Editing a helical minibinder against a cupin protein

A proline in a loop near the end of the target chain stands out at this site, with side chains from both binder helices gathered around it. The target is a cupin domain-containing protein from Pseudomonadota, and the design is a 65-residue minibinder. All structures here are predictions, and every verdict on binding is computed from them rather than measured.

Target sequence: MAIPHTHPGQPVDIAAAVAAGALSATALFKSRDLEVIRLLIPAGKGLPPHRVPGEITVQCVSGQIEIGLDGESAQLAPGQLLYLTGDAMHSVLAITDACALVTIALQAPSTVL

Starting binder: SAEAIREMREERDMLREELRQYERLERELRESGGDPELLERVRRMIATLRFLIAMFEYAIREAEQ

A model of the two together, with the target as the first chain:
Amino acid sequence: MAIPHTHPGQPVDIAAAVAAGALSATALFKSRDLEVIRLLIPAGKGLPPHRVPGEITVQCVSGQIEIGLDGESAQLAPGQLLYLTGDAMHSVLAITDACALVTIALQAPSTVL
Amino acid sequence: SAEAIREMREERDMLREELRQYERLERELRESGGDPELLERVRRMIATLRFLIAMFEYAIREAEQ
């Protein structure tokens, strides 16, 4: 079994603690239209600036996160969500140990619908 | 943890295989003069897969430090 994705209709636990200062990314599921990833980010670590074609949300589940945006930043606390349009450059920095839920809209080709 | 790193590697490898499939499709459409709208969607998926692979590779490197 290569990937332990959740099944449709099954709840998955999102919240988890950063273990031993280790950054990790877990694909909770990937479908034709969505990729949903839980990030566990130790304080002071994060993701460098990047962009993707599809829309993204970043939801802070625990801790404090700073999202870098073209010359500015946004702070996320638990319960807050940030929406980014396609191709928006952004970076992620954990201010404290943090858990984030990232949803990425995939732009899957329409083959047979 | 070692389990977390193994899981990230497995996800990255699956994404790499999917990327190869889309890259093959992109070449076929480009060479055959295929539907431009489909070609654009395939190229957007390629860009997304490349980002996902890079993100997992970065997370693996950070976890191994």

That proline is target P109. Each trial edits the reference, meaning the best design so far.

Trial 1 changes E to R at position 18 and L to M at position 52. Binder E18 forms a salt bridge with target K30, and L52 lies against target E35. Predicted affinity falls sharply. M52 adds target I104 and L106, while R18 bonds to the backbone of target R32. Losing the original charge pair may outweigh the extra packing.

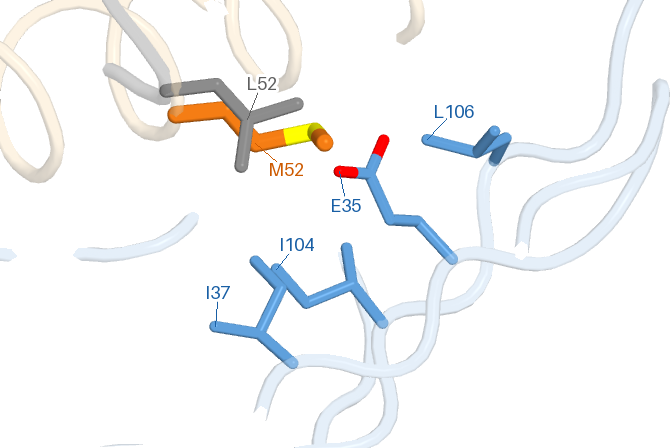
L to M at position 52 near target E35, I104 and L106, with the old side chain gray, the new one orange and target residues blue. These views use one predicted model apiece and draw its polar contacts as dashes; the text follows the consensus of the predictions, so the two can differ.

Trial 2 makes L to E at position 15, E to Y at 18 and Y to I at 22. The first two contact target K30, the third target P109. The design ranks far lower. E15 takes over the K30 salt bridge, and Y18 and I22 meet target V112. E15 also sits near target E35, so repulsion may contribute.

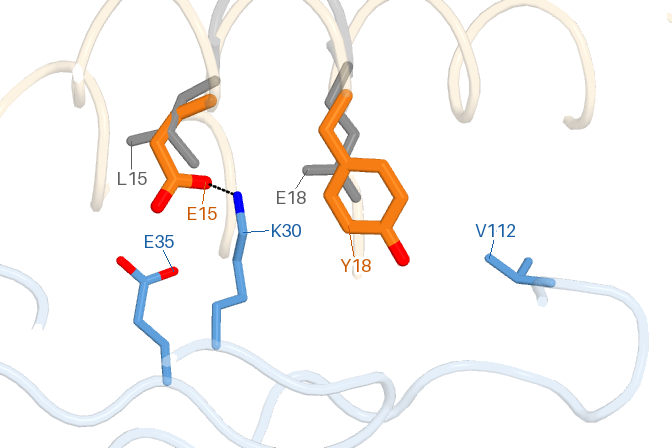
L to E at position 15 and E to Y at 18, with target K30, E35 and V112.

Trial 3 combines V to M at position 42, R to S at 44 and F to V at 56. On the target, V42 touches P109, R44 touches P53 and Q107, and F56 touches A25. This is a much poorer predicted binder. It cannot be placed reliably, leaving no contacts to interpret.

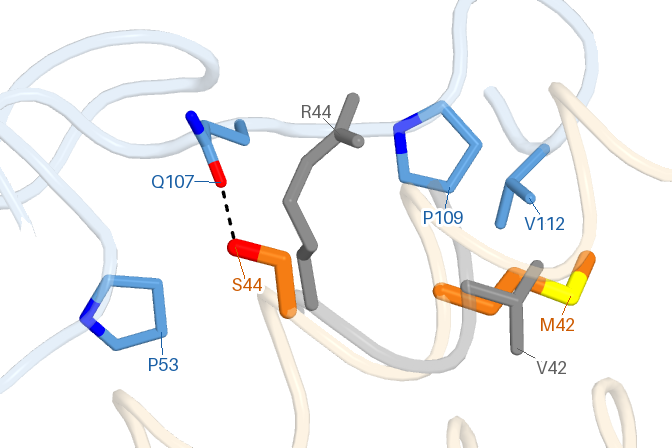
R to S at position 44 and V to M at 42, with target P53, Q107 and P109.

Trial 4 tries E to D at positions 18 and 62, which pair with target K30 and K45, and R to T at 41, beside target P109. The modelled interaction gets weaker. Both salt bridges and the proline contact survive, and D62 adds a backbone hydrogen bond to target L23, so the contacts do not explain the drop.

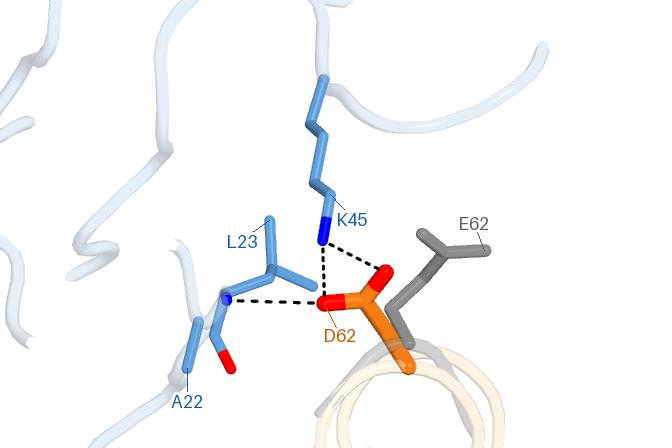
E to D at position 62, with target A22, L23 and K45.

Trial 5 changes L to Y at position 15, against target K30, and L to V at 38, against target P109. Predicted affinity rises, and this becomes the reference. Y15 rests on target E35 and hydrogen-bonds to it, while V38 only grazes the proline. A hydroxyl suits a carboxylate partner, which may explain the gain, though neither edit is tested alone.

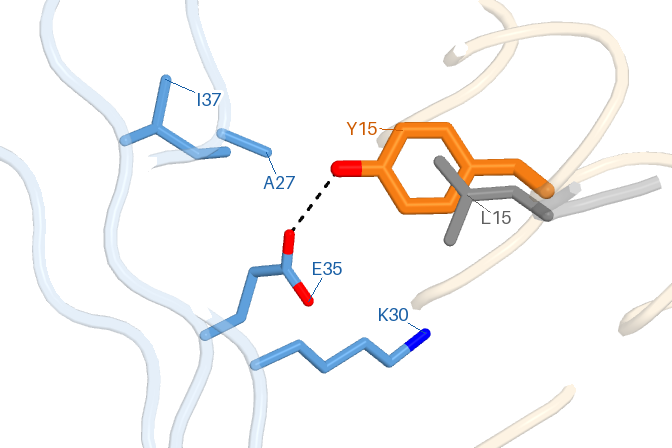
L to Y at position 15, with target K30 and E35.

Trial 6 makes E to F at position 7, which touches target I3, and Y to R at 15, the partner of target E35. The pair is predicted to be harmless, but is not kept. F7 lies on target M1 and A2, and R15 forms a salt bridge with E35. Arginine plausibly offers another way to satisfy that acid.

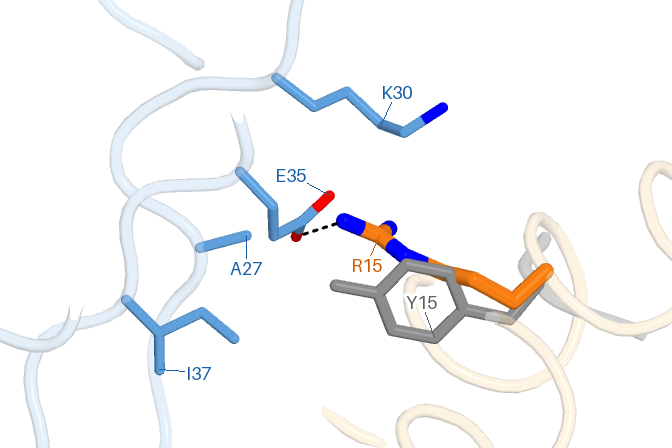
Y to R at position 15, with target K30 and E35.

Trial 7 introduces M to T at position 8 and R to Y at 41. M8 covers target S24 and A25, while R41 lies along target A108 and P109, bonding to the A108 backbone. The design ranks far lower. No dependable arrangement of the complex emerges, so the damage could come from either position.

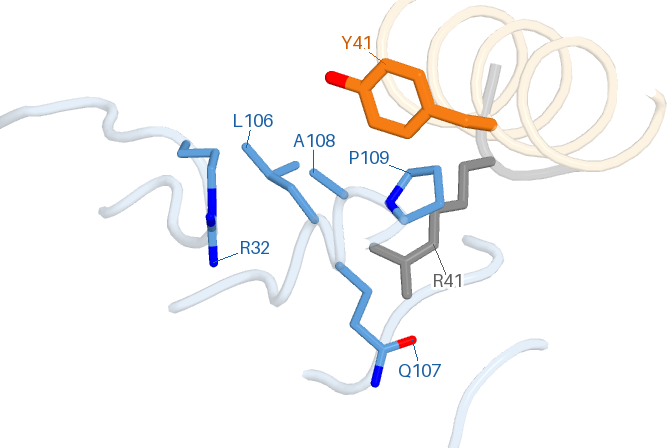
R to Y at position 41, with target Q107, A108 and P109.

Trial 8 changes R to E at position 41, V to A at 42 and M to R at 45, all facing the target loop from L106 to P109. The set is predicted to be very harmful. R45 keeps target L106 and bonds to the backbone of target R32, but E41 hardly reaches the loop and A42 loses it. A looser hold around the proline is the likely cost.

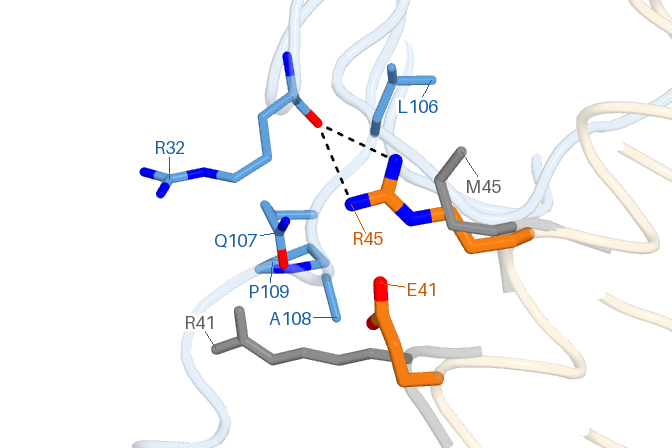
R to E at position 41 and M to R at 45, with target R32, L106 and P109.

Trial 9 pairs M to V at position 8, on target S24 and A25, with A to W at 59, which just brushes target L23 and A25. Predicted affinity falls steeply. W59 spreads over target L23 to A25, L39 and L47, but V8 has no stable partner, and binder E11, L52 and M55 lose packing. Valine may be too short, and the indole may displace its neighbours.

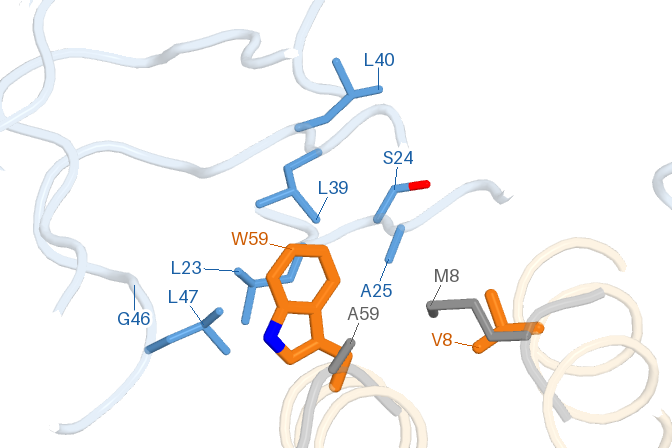
A to W at position 59 and M to V at 8, with target L23, S24, A25, L39 and L47.

Trial 10 makes M to R at position 14, which has no lasting contact, and F to M at 56, on target A25. The ranking hardly moves, and the reference stays. R14 skims target H5 and M56 keeps A25, suggesting that another large nonpolar side chain can serve there.

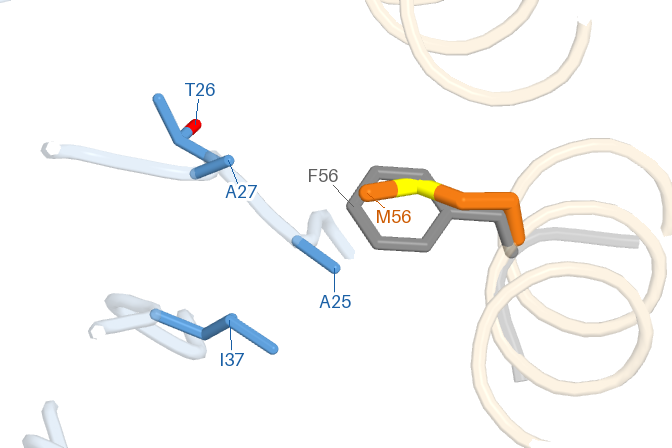
F to M at position 56, with target A25, A27 and I37.

Trial 11 tries E to D at position 18, paired with target K30, and E to W at 28, which has no regular target partner. The modelled interaction gets much weaker. D18 keeps the salt bridge and W28 remains unengaged. Binder M8 slips off target A25, but the contacts give little reason for so large a loss.

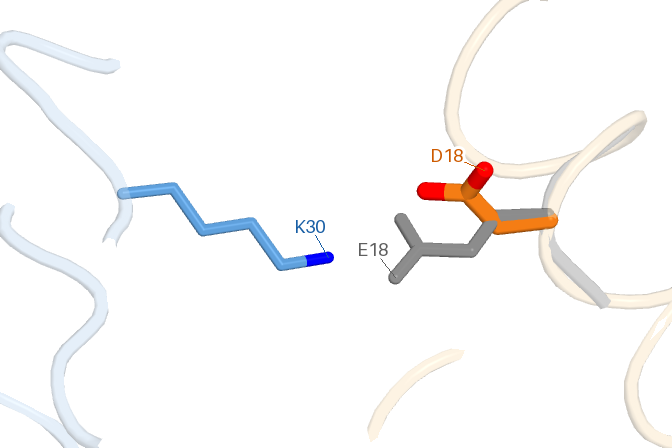
E to D at position 18, with target K30.

Trial 12 changes E to K at position 26, outside the contact surface, and R to K at 44, which touches target P53 and hydrogen-bonds to target Q107. This is a better predicted binder, and both edits carry forward. K44 lies against P53 and Q107, and binder R41 and M45 now also meet Q107. The loop may fit more snugly, although K26, still without a partner, could act through overall charge.

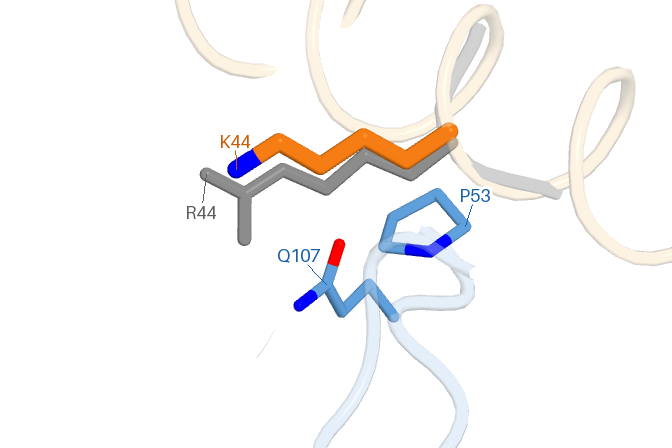
R to K at position 44, with target P53 and Q107.

Trial 13 makes E to P at position 11 and R to E at 41. E11 bonds to target H5 and touches target A27, while R41 holds target Q107 to P109. The design ranks lower. P11 keeps only A27 and E41 only P109. The lost hydrogen bonds probably matter, and proline may also strain the helix.

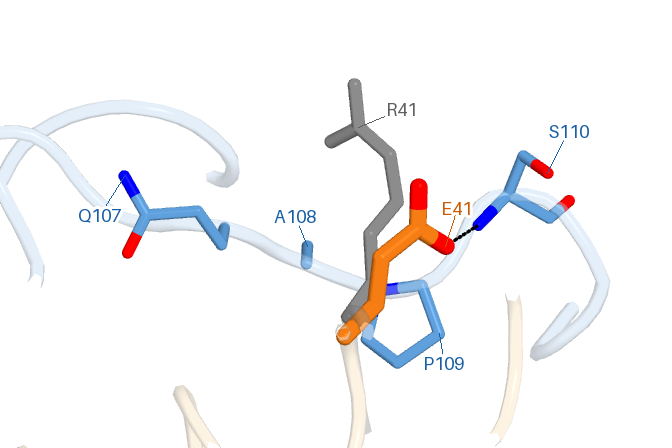
R to E at position 41, with target Q107, A108 and P109.

Trial 14 combines E to Q at position 10, A to P at 59 and E to R at 62. E10 touches target M1, A59 grazes target L23 and A25, and E62 pairs with target K45. Predicted affinity falls. Q10 loses its contact, P59 meets L23, and R62 puts positive charge beside K45. Repulsion and a disturbed helix are both plausible causes.

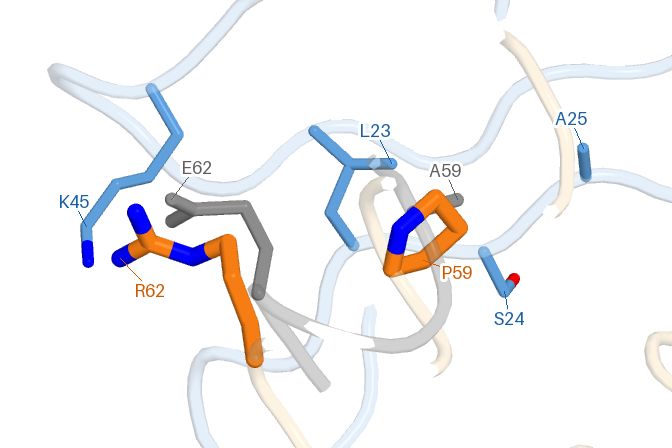
E to R at position 62 and A to P at 59, with target L23 and K45.

Trial 15 changes M to F at position 8, R to K at 41 and F to L at 51. Their respective target partners are S24 and A25, Q107 to P109, and H50 and V52. The result is a far poorer predicted binder. L51 keeps its neighbours, but F8 loses A25 and K41 loses the A108 backbone bond. Shape and hydrogen-bond geometry may matter more here than simply conserving hydrophobicity or charge.

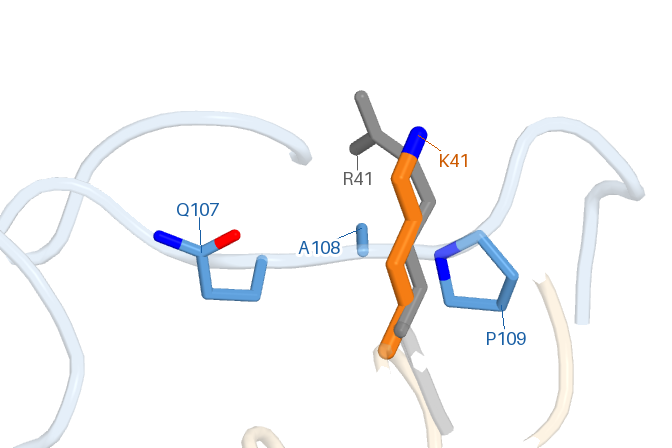
R to K at position 41, with target Q107, A108 and P109.

Trial 16 makes E to A at position 10, M to E at 45 and F to T at 51. On the target these touch M1, L106 to A108, and H50 and V52, respectively. The modelled interaction gets stronger, giving a new reference. A10 and E45 make little or no contact, while T51 keeps both partners and hydrogen-bonds to the backbone of target R51. Binder M55 also gains target P48 and H50. The new bond and repacking may be responsible, but no edit is isolated.

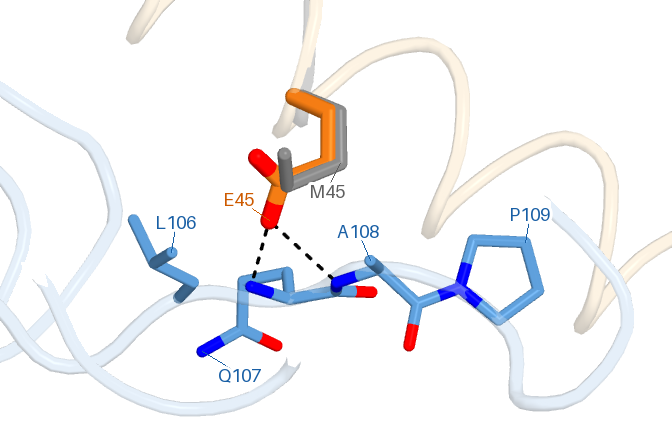
M to E at position 45, with target L106, Q107 and A108.

Trial 17 tries E to D at position 11, which contacts target H5 and A27 near target E35, and A to L at 59, on target L23. Predicted affinity is about level, so the reference stands. D11 bonds instead to the backbone of target A2, and L59 adds target A25 and L47. Binder M8 and Y58 lose some packing, perhaps cancelling those gains.

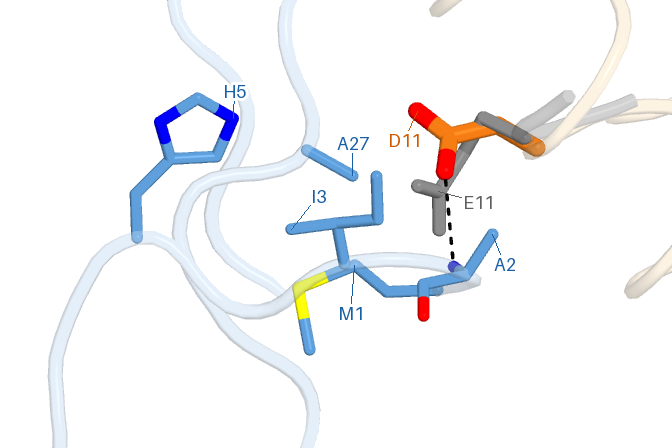
E to D at position 11, with target A2, H5 and A27.

Trial 18 changes E to D at positions 11 and 18, partners of target H5 and K30, and M to I at 55, on target L47, P48 and H50. The design ranks about the same and is not adopted. D11 bonds to the backbone of target A27, D18 keeps its salt bridge, and I55 retains L47 and H50. These similar side chains seem to preserve enough of the interface, so aspartate at 18 is not always costly.

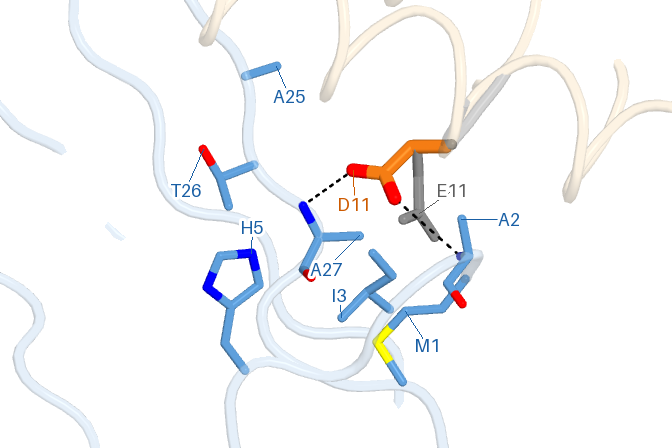
E to D at position 11, with target H5, T26 and A27.

The best design comes from trial 16 and is a far better predicted binder than the start. It carries E to A at position 10, L to Y at 15, E to K at 26, L to V at 38, R to K at 44, M to E at 45 and F to T at 51.

Final binder: SAEAIREMRAERDMYREELRQYERLKRELRESGGDPEVLERVRKEIATLRTLIAMFEYAIREAEQ

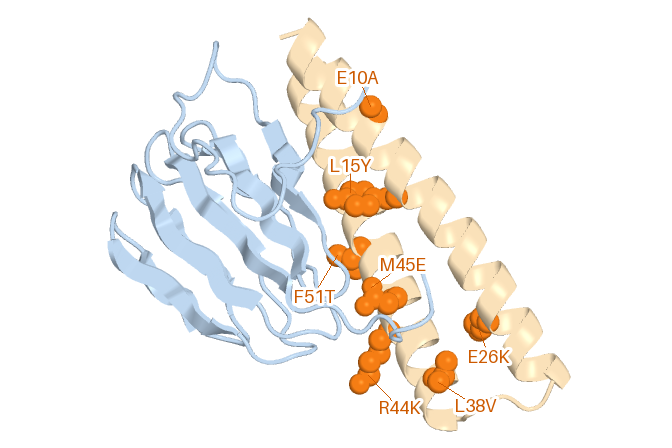
The final complex, with the target pale blue, the binder pale orange and side chains that differ from the start as orange spheres.

On the binder's first helix, the predictions favor methionine at 8 over target S24 and A25, an acidic hydrogen-bonding residue at 11, tyrosine or arginine at 15 for target E35, and an acid at 18 for target K30. Around target P109, they favor keeping binder Y22, R41 and V42, with lysine at 44 against target P53 and Q107. Further along the second helix, they favor threonine at 51 by the target R51 backbone, sizeable nonpolar residues at 55 and 56, and glutamate at 62. Binder Y58, never edited, covers target L23, L47 and P48.

Every design that replaces binder M8, R41, V42 or E62 ranks lower. The predictions also disfavor prolines in the helices, an acid at 15 beside target E35, and positive charge at 18 or 62 near the target's lysines. Since the edits always come in groups, each of these preferences remains an inference.